# Reading the interface of a minibinder against an ATP synthase subunit

The starting design is a 79-residue minibinder whose three helices rest against strands and neighbouring loops of its target, the ATP synthase F1 complex delta/epsilon subunit N-terminal domain-containing protein from Candidatus Curtissbacteria.

Target sequence: MAQEPNKNKFYTAVLPPSYKRHLAYSGYVKSLSSTNSEGNFDILPLHENFASIVNGPIVIVDEAGNKREIAVEKALVEASNNLVKVFVEF

Starting design: HRPLTKLEISLIRRFVEGVARLVAFFLGPIPVEPYDDASDFVMKSAKELRKYIDSLKGEDRKIVERRVERIIAEDMAQR

Co-folded model of the target and the binder:
Amino acid sequence: MAQEPNKNKFYTAVLPPSYKRHLAYSGYVKSLSSTNSEGNFDILPLHENFASIVNGPIVIVDEAGNKREIAVEKALVEASNNLVKVFVEF
Amino acid sequence: HRPLTKLEISLIRRFVEGVARLVAFFLGPIPVEPYDDASDFVMKSAKELRKYIDSLKGEDRKIVERRVERIIAEDMAQR
Repeated sequence: MAQEPNKNKFYTAVLPPSYKRHLAYSGYVKSLSSTNSEGNFDILPLHENFASIVNGPIVIVDEAGNKREIAVEKALVEASNNLVKVFVEF
Repeated sequence: HRPLTKLEISLIRRFVEGVARLVAFFLGPIPVEPYDDASDFVMKSAKELRKYIDSLKGEDRKIVERRVERIIAEDMAQR
């Protein structure tokens, strides 16, 4: 059941600064957007492998369609296997 | 165009190793607790690399940032 890749969502984990003891965000989302040196980009379900240093806010659209903005100065975004990891405070 | 310096290679490798250590602790879509020695290592390595990148000017900064992204993407492809 839950083994097939979902075309409508992907899992996202946002790692907080080391002084916090929990993820800043975790859960399934419909999209993740941010800005890198080449401009704005979106990550959608079934994304290709992608790594980016981002320098703008990370905008997540959750399963209900609600937007959440995570303010970062710089971060590393890793996207692979329908899983996106964000390392805040890069 | 320009080759990476020894310092740049060292900083990038340390950061990539930190990320790889952290990824090795995550299985599937629900990651484990992020605050352990691997999380501290990646954060420290990231800060060192960032300080170096911020000291670069113009095209050199872009070159190093693009090389960091490429090396990480290549490492992900091997996992």

Helix 1 lies against target L15, L76, F87 and F90. Helix 2 also meets target F90, while helix 3 crosses target A51, I53 and E78. However believable they seem, all structures and outcomes here are computed, and none is measured.

Each variant is made from the best design so far, the incumbent, and compared with it. Residues belong to the binder unless marked as the target's.

## 1. Y35->Q

Is the Y35->Q variant a better binder than the starting design? No, it is predicted to be poorer. Y35, in helix 2, only grazes target Y19, K20 and R21, yet with glutamine the binder cannot be placed reliably. Such light contacts do not explain the loss. The starting design stays.

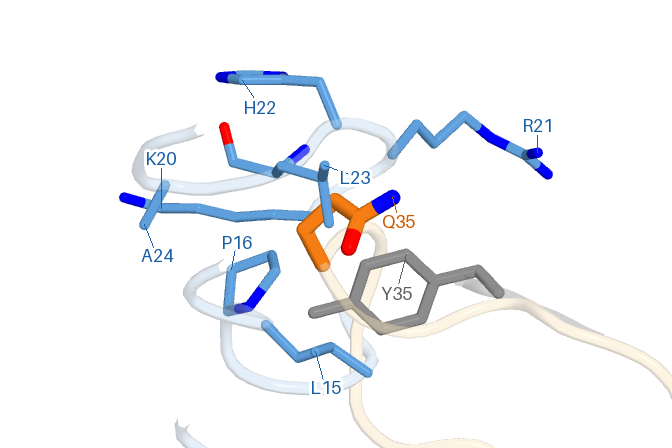
Y35->Q laid onto the earlier pose, with the old side chain gray, the new one orange and target residues, including K20, R21 and H22, blue. Only one of the repeated predictions is pictured each time, with dashes for its possible hydrogen bonds; some don't hold up in repeat predictions, and the text doesn't count them.

## 2. L27->F and V42->Y

Would L27->F with V42->Y improve the binder? Probably not; the prediction is worse. Neither L27 in helix 1 nor V42 in helix 2 touches the target consistently, and the variant has no dependable pose. There is no telling which larger ring is responsible, and the pair is set aside.

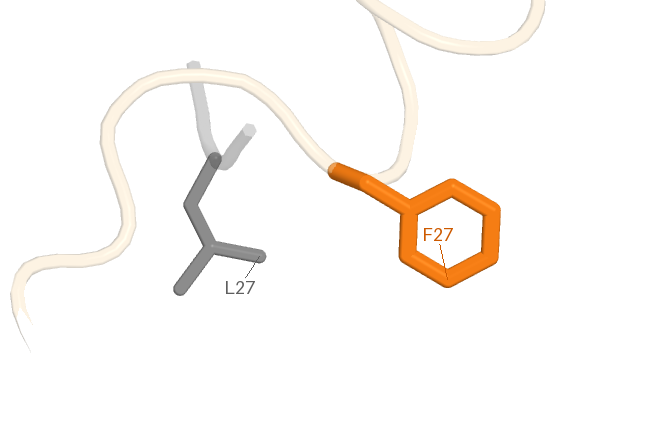
L27->F laid onto the earlier pose, with no target residue near enough to draw.

## 3. V23->D

With V23->D, would the complex be more or less stable? Far more stable, as modelled. In helix 1, V23 merely brushes target K85, whereas aspartate forms a salt bridge with it. The pose shifts, bringing L22 against target K85 and F26 against target A13 and L83, while R50 leaves target K74. The charge pair and new packing seem to outweigh the nearby negative charge of target E78. This variant becomes the incumbent.

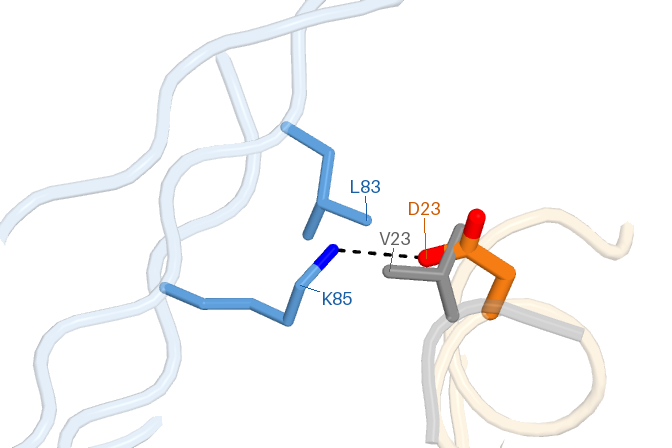
V23->D beside target L83 and K85, with the old binder laid onto the new pose.

## 4. L27->F and E65->D

Does binding fall after L27->F and E65->D? Yes, predicted binding falls steeply. In the incumbent, L27 rests on target L83, and E65 in helix 3 touches target I53 and forms a salt bridge with target K74. The shorter aspartate might not reach those partners, but with two replacements and no trustworthy pose, that is a guess. The incumbent stands.

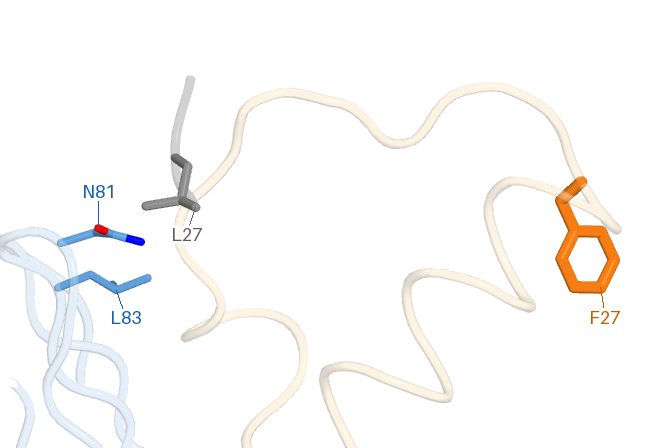
L27->F laid onto the earlier pose, near target N81 and L83.

## 5. D23->I and E33->R

Do D23->I and E33->R raise, lower or preserve binding? They lower it greatly in the prediction, and are dropped. Isoleucine cannot reproduce the salt bridge from D23 to target K85. Arginine reverses the charge of E33, a loop residue that hydrogen-bonds to target H22 and touches target L23. Either change could matter, and no reliable pose emerges.

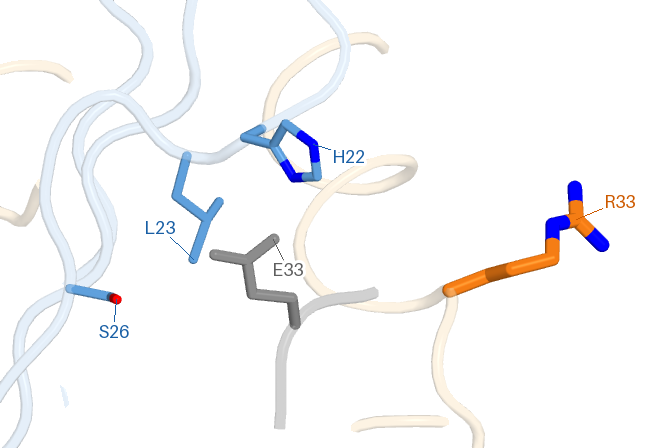
E33->R laid onto the earlier pose, near target H22, L23 and S26.

## 6. L22->G

Does the L22->G variant bind better than the incumbent? No, it is expected to bind more weakly. L22, in helix 1, lies against target L15, K85 and F87, while glycine holds no lasting contact. Removing the side chain probably leaves a hydrophobic patch uncovered, and glycine may also loosen the helix. Leucine stays.

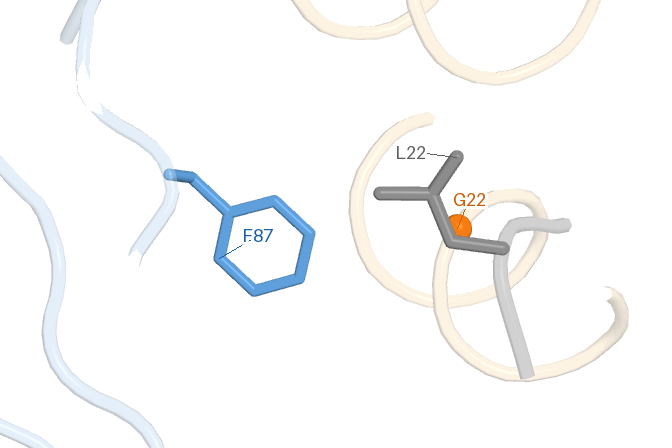
L22->G beside target F87, with the old binder laid onto the new pose.

## 7. P31->K and R61->K

Would P31->K and R61->K make the binder better? Probably not; predicted binding looks unchanged. Loop residue P31 touches target Y11, a contact that lysine loses. In helix 3, K61 keeps a positive charge near target K74, just as arginine does. The loop contact may be dispensable, or offset by Y35 meeting target L23. The incumbent remains.

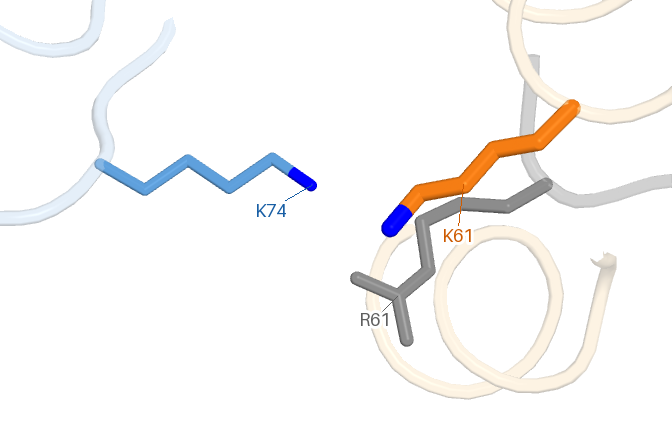
R61->K beside target K74.

## 8. F25->Y and V42->Y

Would F25->Y with V42->Y leave the complex more or less stable? More stable, by prediction. V42 now touches target F87. Tyrosine keeps that contact, reaches target P16 and hydrogen-bonds to the backbone of target F87 and V88. The pose shifts, and M43 meets target E89.

Position 25, in helix 1, makes no consistent contact before or after, so Y42 is the likelier contributor, though it is not tested alone. V42->Y also belongs to the poorer variant 2, which suggests that its surroundings matter. Both replacements enter the incumbent.

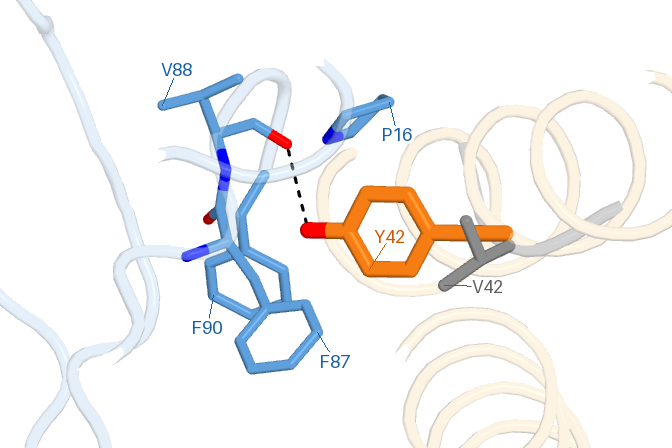
V42->Y among target P16, F87, V88 and F90, with the old binder laid onto the new pose.

## 9. L27->Q and V68->I

Does binding go down after L27->Q and V68->I? No, computed binding stays level. Glutamine gives up only a glancing contact with target K85. In helix 3, isoleucine sits on target I53 as valine does, so the two branched side chains appear to do the same job. Neither replacement is kept.

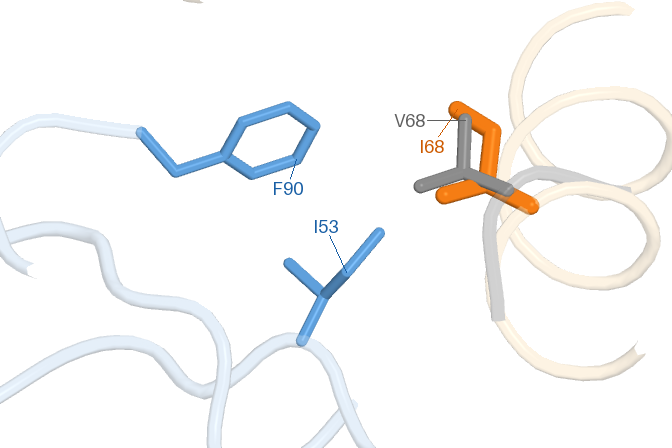
V68->I near target I53 and F90.

## 10. L49->Q and R50->T

Is binding raised, lowered or preserved by L49->Q and R50->T? It is predicted to be much lower. Both original helix 2 residues press against target F90. R50 also hydrogen-bonds to that residue's backbone and forms a salt bridge with target E73. Polar glutamine and short threonine plausibly undo this enclosure, although the variant has no credible pose to inspect. The incumbent holds.

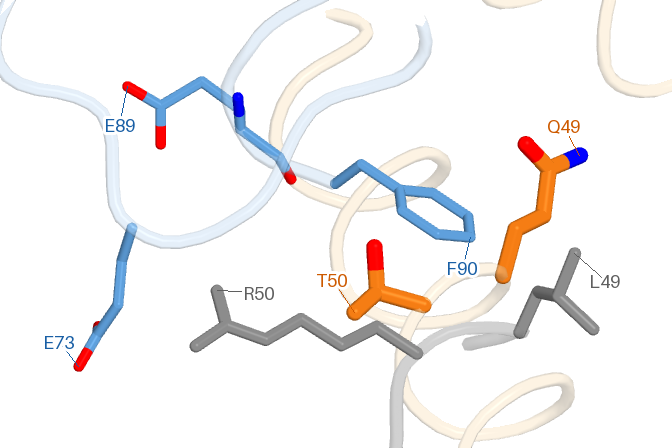
L49->Q and R50->T laid onto the earlier pose, near target E73, E89 and F90.

## 11. S39->Y and E69->I

Is the variant with S39->Y and E69->I the better binder? No, it is modelled as the poorer one. In helix 2, S39 skims target P16, while tyrosine rests on target P16 and Y19. In helix 3, isoleucine keeps glutamate's contacts with target A51, S52 and I53 but loses its hydrogen bond to the target I53 backbone. That loss, along with the salt bridge from R50 to target E73, may outweigh the added packing. The pair is discarded.

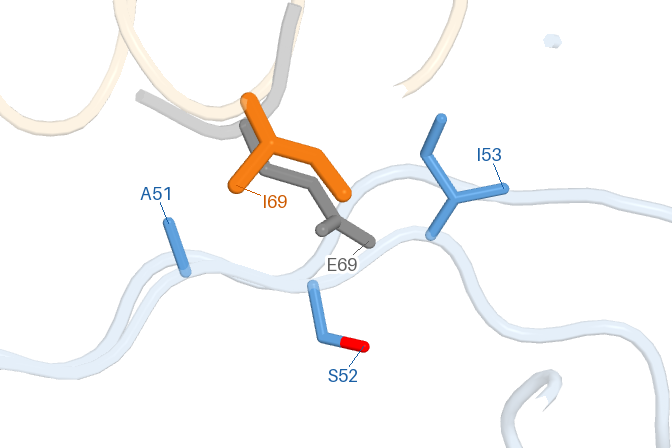
E69->I alongside target A51, S52 and I53.

## 12. E65->Y

Would E65->Y improve the binder? Probably not; the prediction is about the same. Both side chains touch target I53, and tyrosine trades the salt bridge with target K74 for contact with target F90. The exchange appears roughly even, and E65 stays.

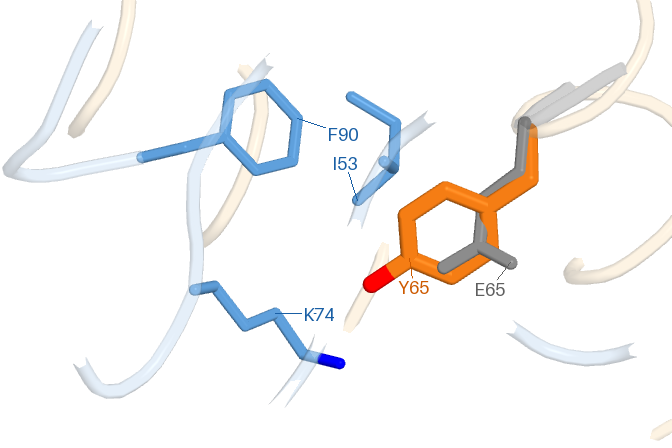
E65->Y among target I53, K74 and F90.

## 13. A46->L

If A46->L goes in, is the complex more or less stable? Less stable, as computed. Either side chain meets target F90 from helix 2. With leucine, however, Y42 loses its hydrogen bonds to the target backbone and L49 leaves target F90. The added bulk seems to push its neighbours off their partners, so alanine is retained.

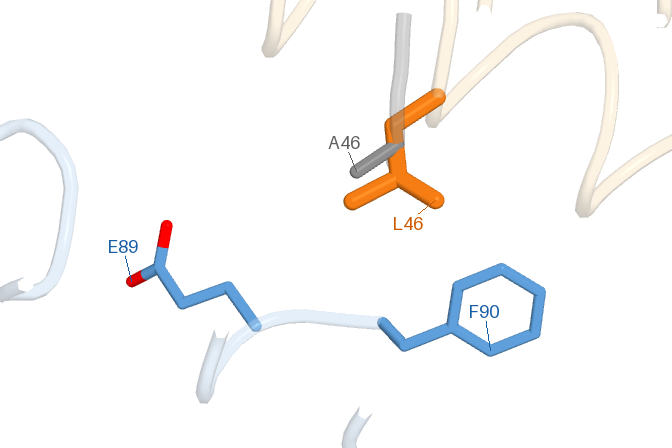
A46->L beside target E89 and F90.

## 14. F15->W and L22->I

Does binding drop with F15->W and L22->I? Yes, it is predicted to drop. In helix 1, tryptophan meets target L76 and F90 just as phenylalanine does. Isoleucine keeps target L15 and F87 but loses target P16, and R50 loses its salt bridge with target E73. Shape may matter as much as hydrophobicity here, though neither replacement is isolated. The incumbent is unchanged.

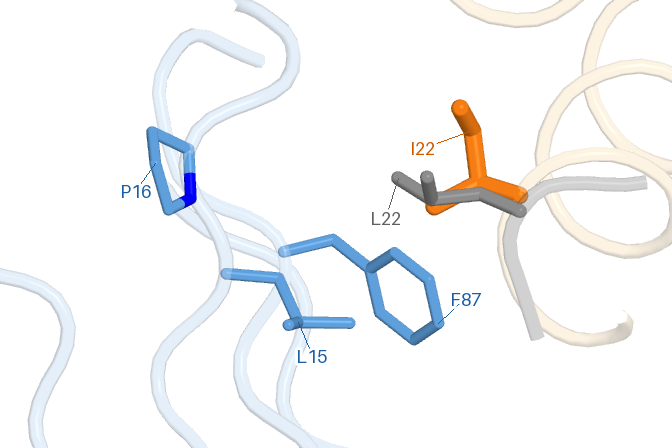
L22->I near target L15, P16 and F87.

## 15. F26->Y and L27->F

Do F26->Y and L27->F raise, lower or preserve binding? They raise predicted binding greatly. F26, in helix 1, touches target A13 and L15. Tyrosine lies against target L15, P16, R21 and L23 and hydrogen-bonds to the target R21 backbone. Where L27 only grazes target K85, phenylalanine covers target A13, L15 and K85.

The rings appear to cooperate, with Y26 engaging the loop while F27 takes over target A13. Neither earns the credit alone, and L27->F also occurs in the poorer variants 2 and 4. Both are carried forward.

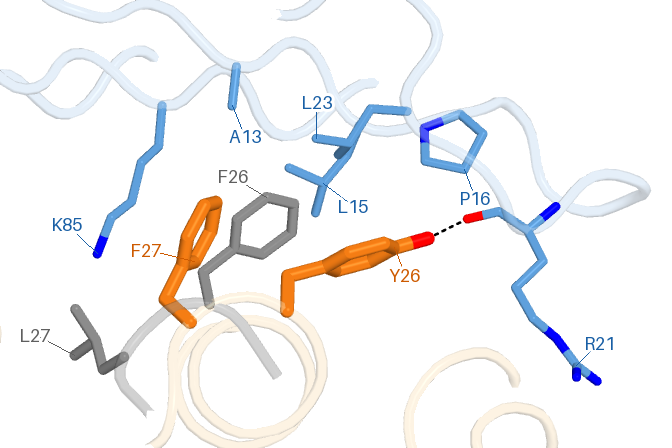
F26->Y and L27->F among target A13, L15, P16, R21, L23 and K85, with the old binder laid onto the new pose.

## 16. S10->E

Is the S10->E variant better than the incumbent? No, they are predicted to be on par. This helix 1 position has no regular target contact with either side chain. A salt bridge between D36 and target R21 disappears without evident cost. S10 stays.

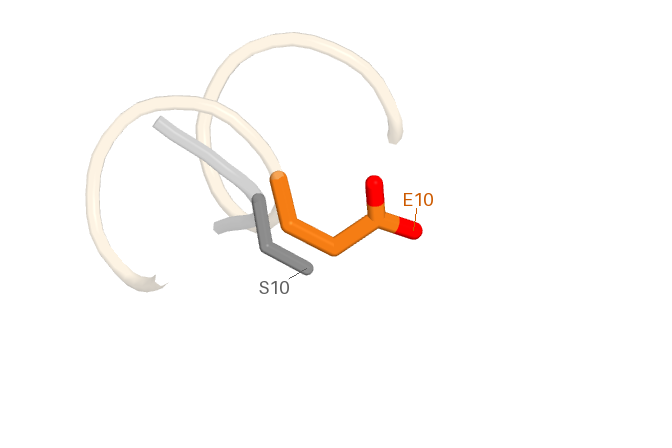
S10->E, with no target residue near enough to draw.

## 17. Y42->F and A46->K

Would Y42->F with A46->K make a better binder? Probably not; it looks far worse in the prediction. Phenylalanine still touches target F87 but lacks the hydroxyl that bonds to the backbone of target F87 and V88. Lysine keeps alanine's contact with target F90, adds target E89 and hydrogen-bonds to the backbone of target V88 and E89. Those gains apparently cannot make up for the missing hydroxyl, crowding at position 46, or both. Neither replacement is kept.

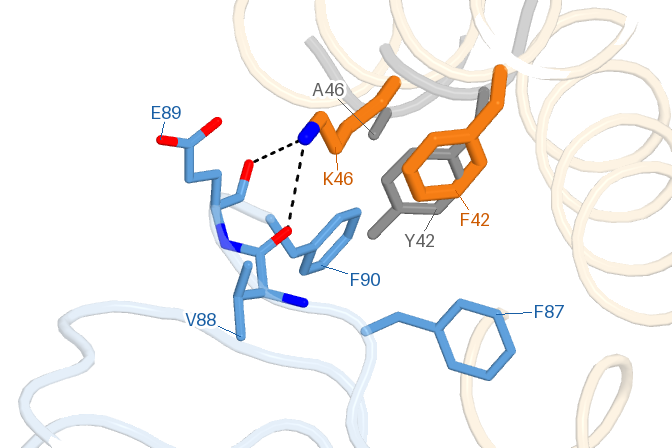
Y42->F and A46->K beside target F87, V88, E89 and F90.

## The resulting design

The best design overall is variant 15, which carries V23->D, F25->Y, F26->Y, L27->F and V42->Y. It is predicted to bind far better than the start, and its interface is modelled with confidence.

Final design: HRPLTKLEISLIRRFVEGVARLDAYYFGPIPVEPYDDASDFYMKSAKELRKYIDSLKGEDRKIVERRVERIIAEDMAQR

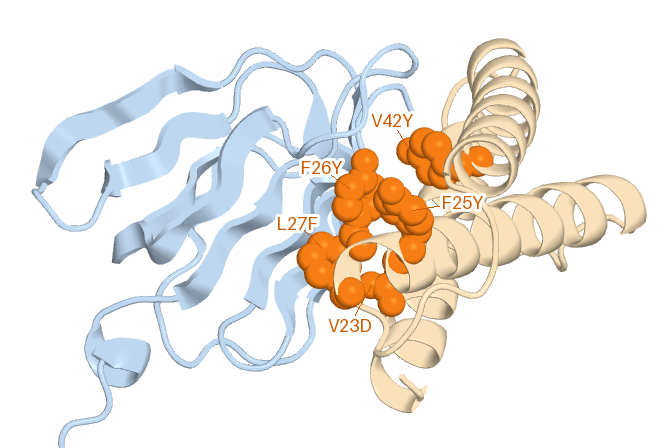
The whole final complex, with the target pale blue, the binder pale orange and the side chains that differ from the start as orange spheres.

## What this target wants

The predictions favor a hydrophobic centre, with F15, V19 and L22 covering target L15, L76, F87 and F90. Small A46, nonpolar L49 and long, positive R50 gather around target F90. Beside this centre, they favor an acidic side chain at position 23, facing target K85.

They also favor side chains that both pack and hydrogen-bond to the target's backbone: Y26 at target R21, Y42 at target F87 and V88, and E69 at target I53. F27 suits the surface in company with Y26. Support for these choices comes from paired replacements, so their individual worth is inferred. There appears to be more freedom at positions 10, 31 and 61, while position 65 accepts tyrosine and 68 accepts isoleucine.

The predictions argue against removing the side chain at 22, enlarging 46 or placing glutamine at 35. They also disfavor variants that give up the salt bridge at 23 or the hydrogen bonds from 42, 50 and 69 to the target's backbone, even where new contacts form elsewhere.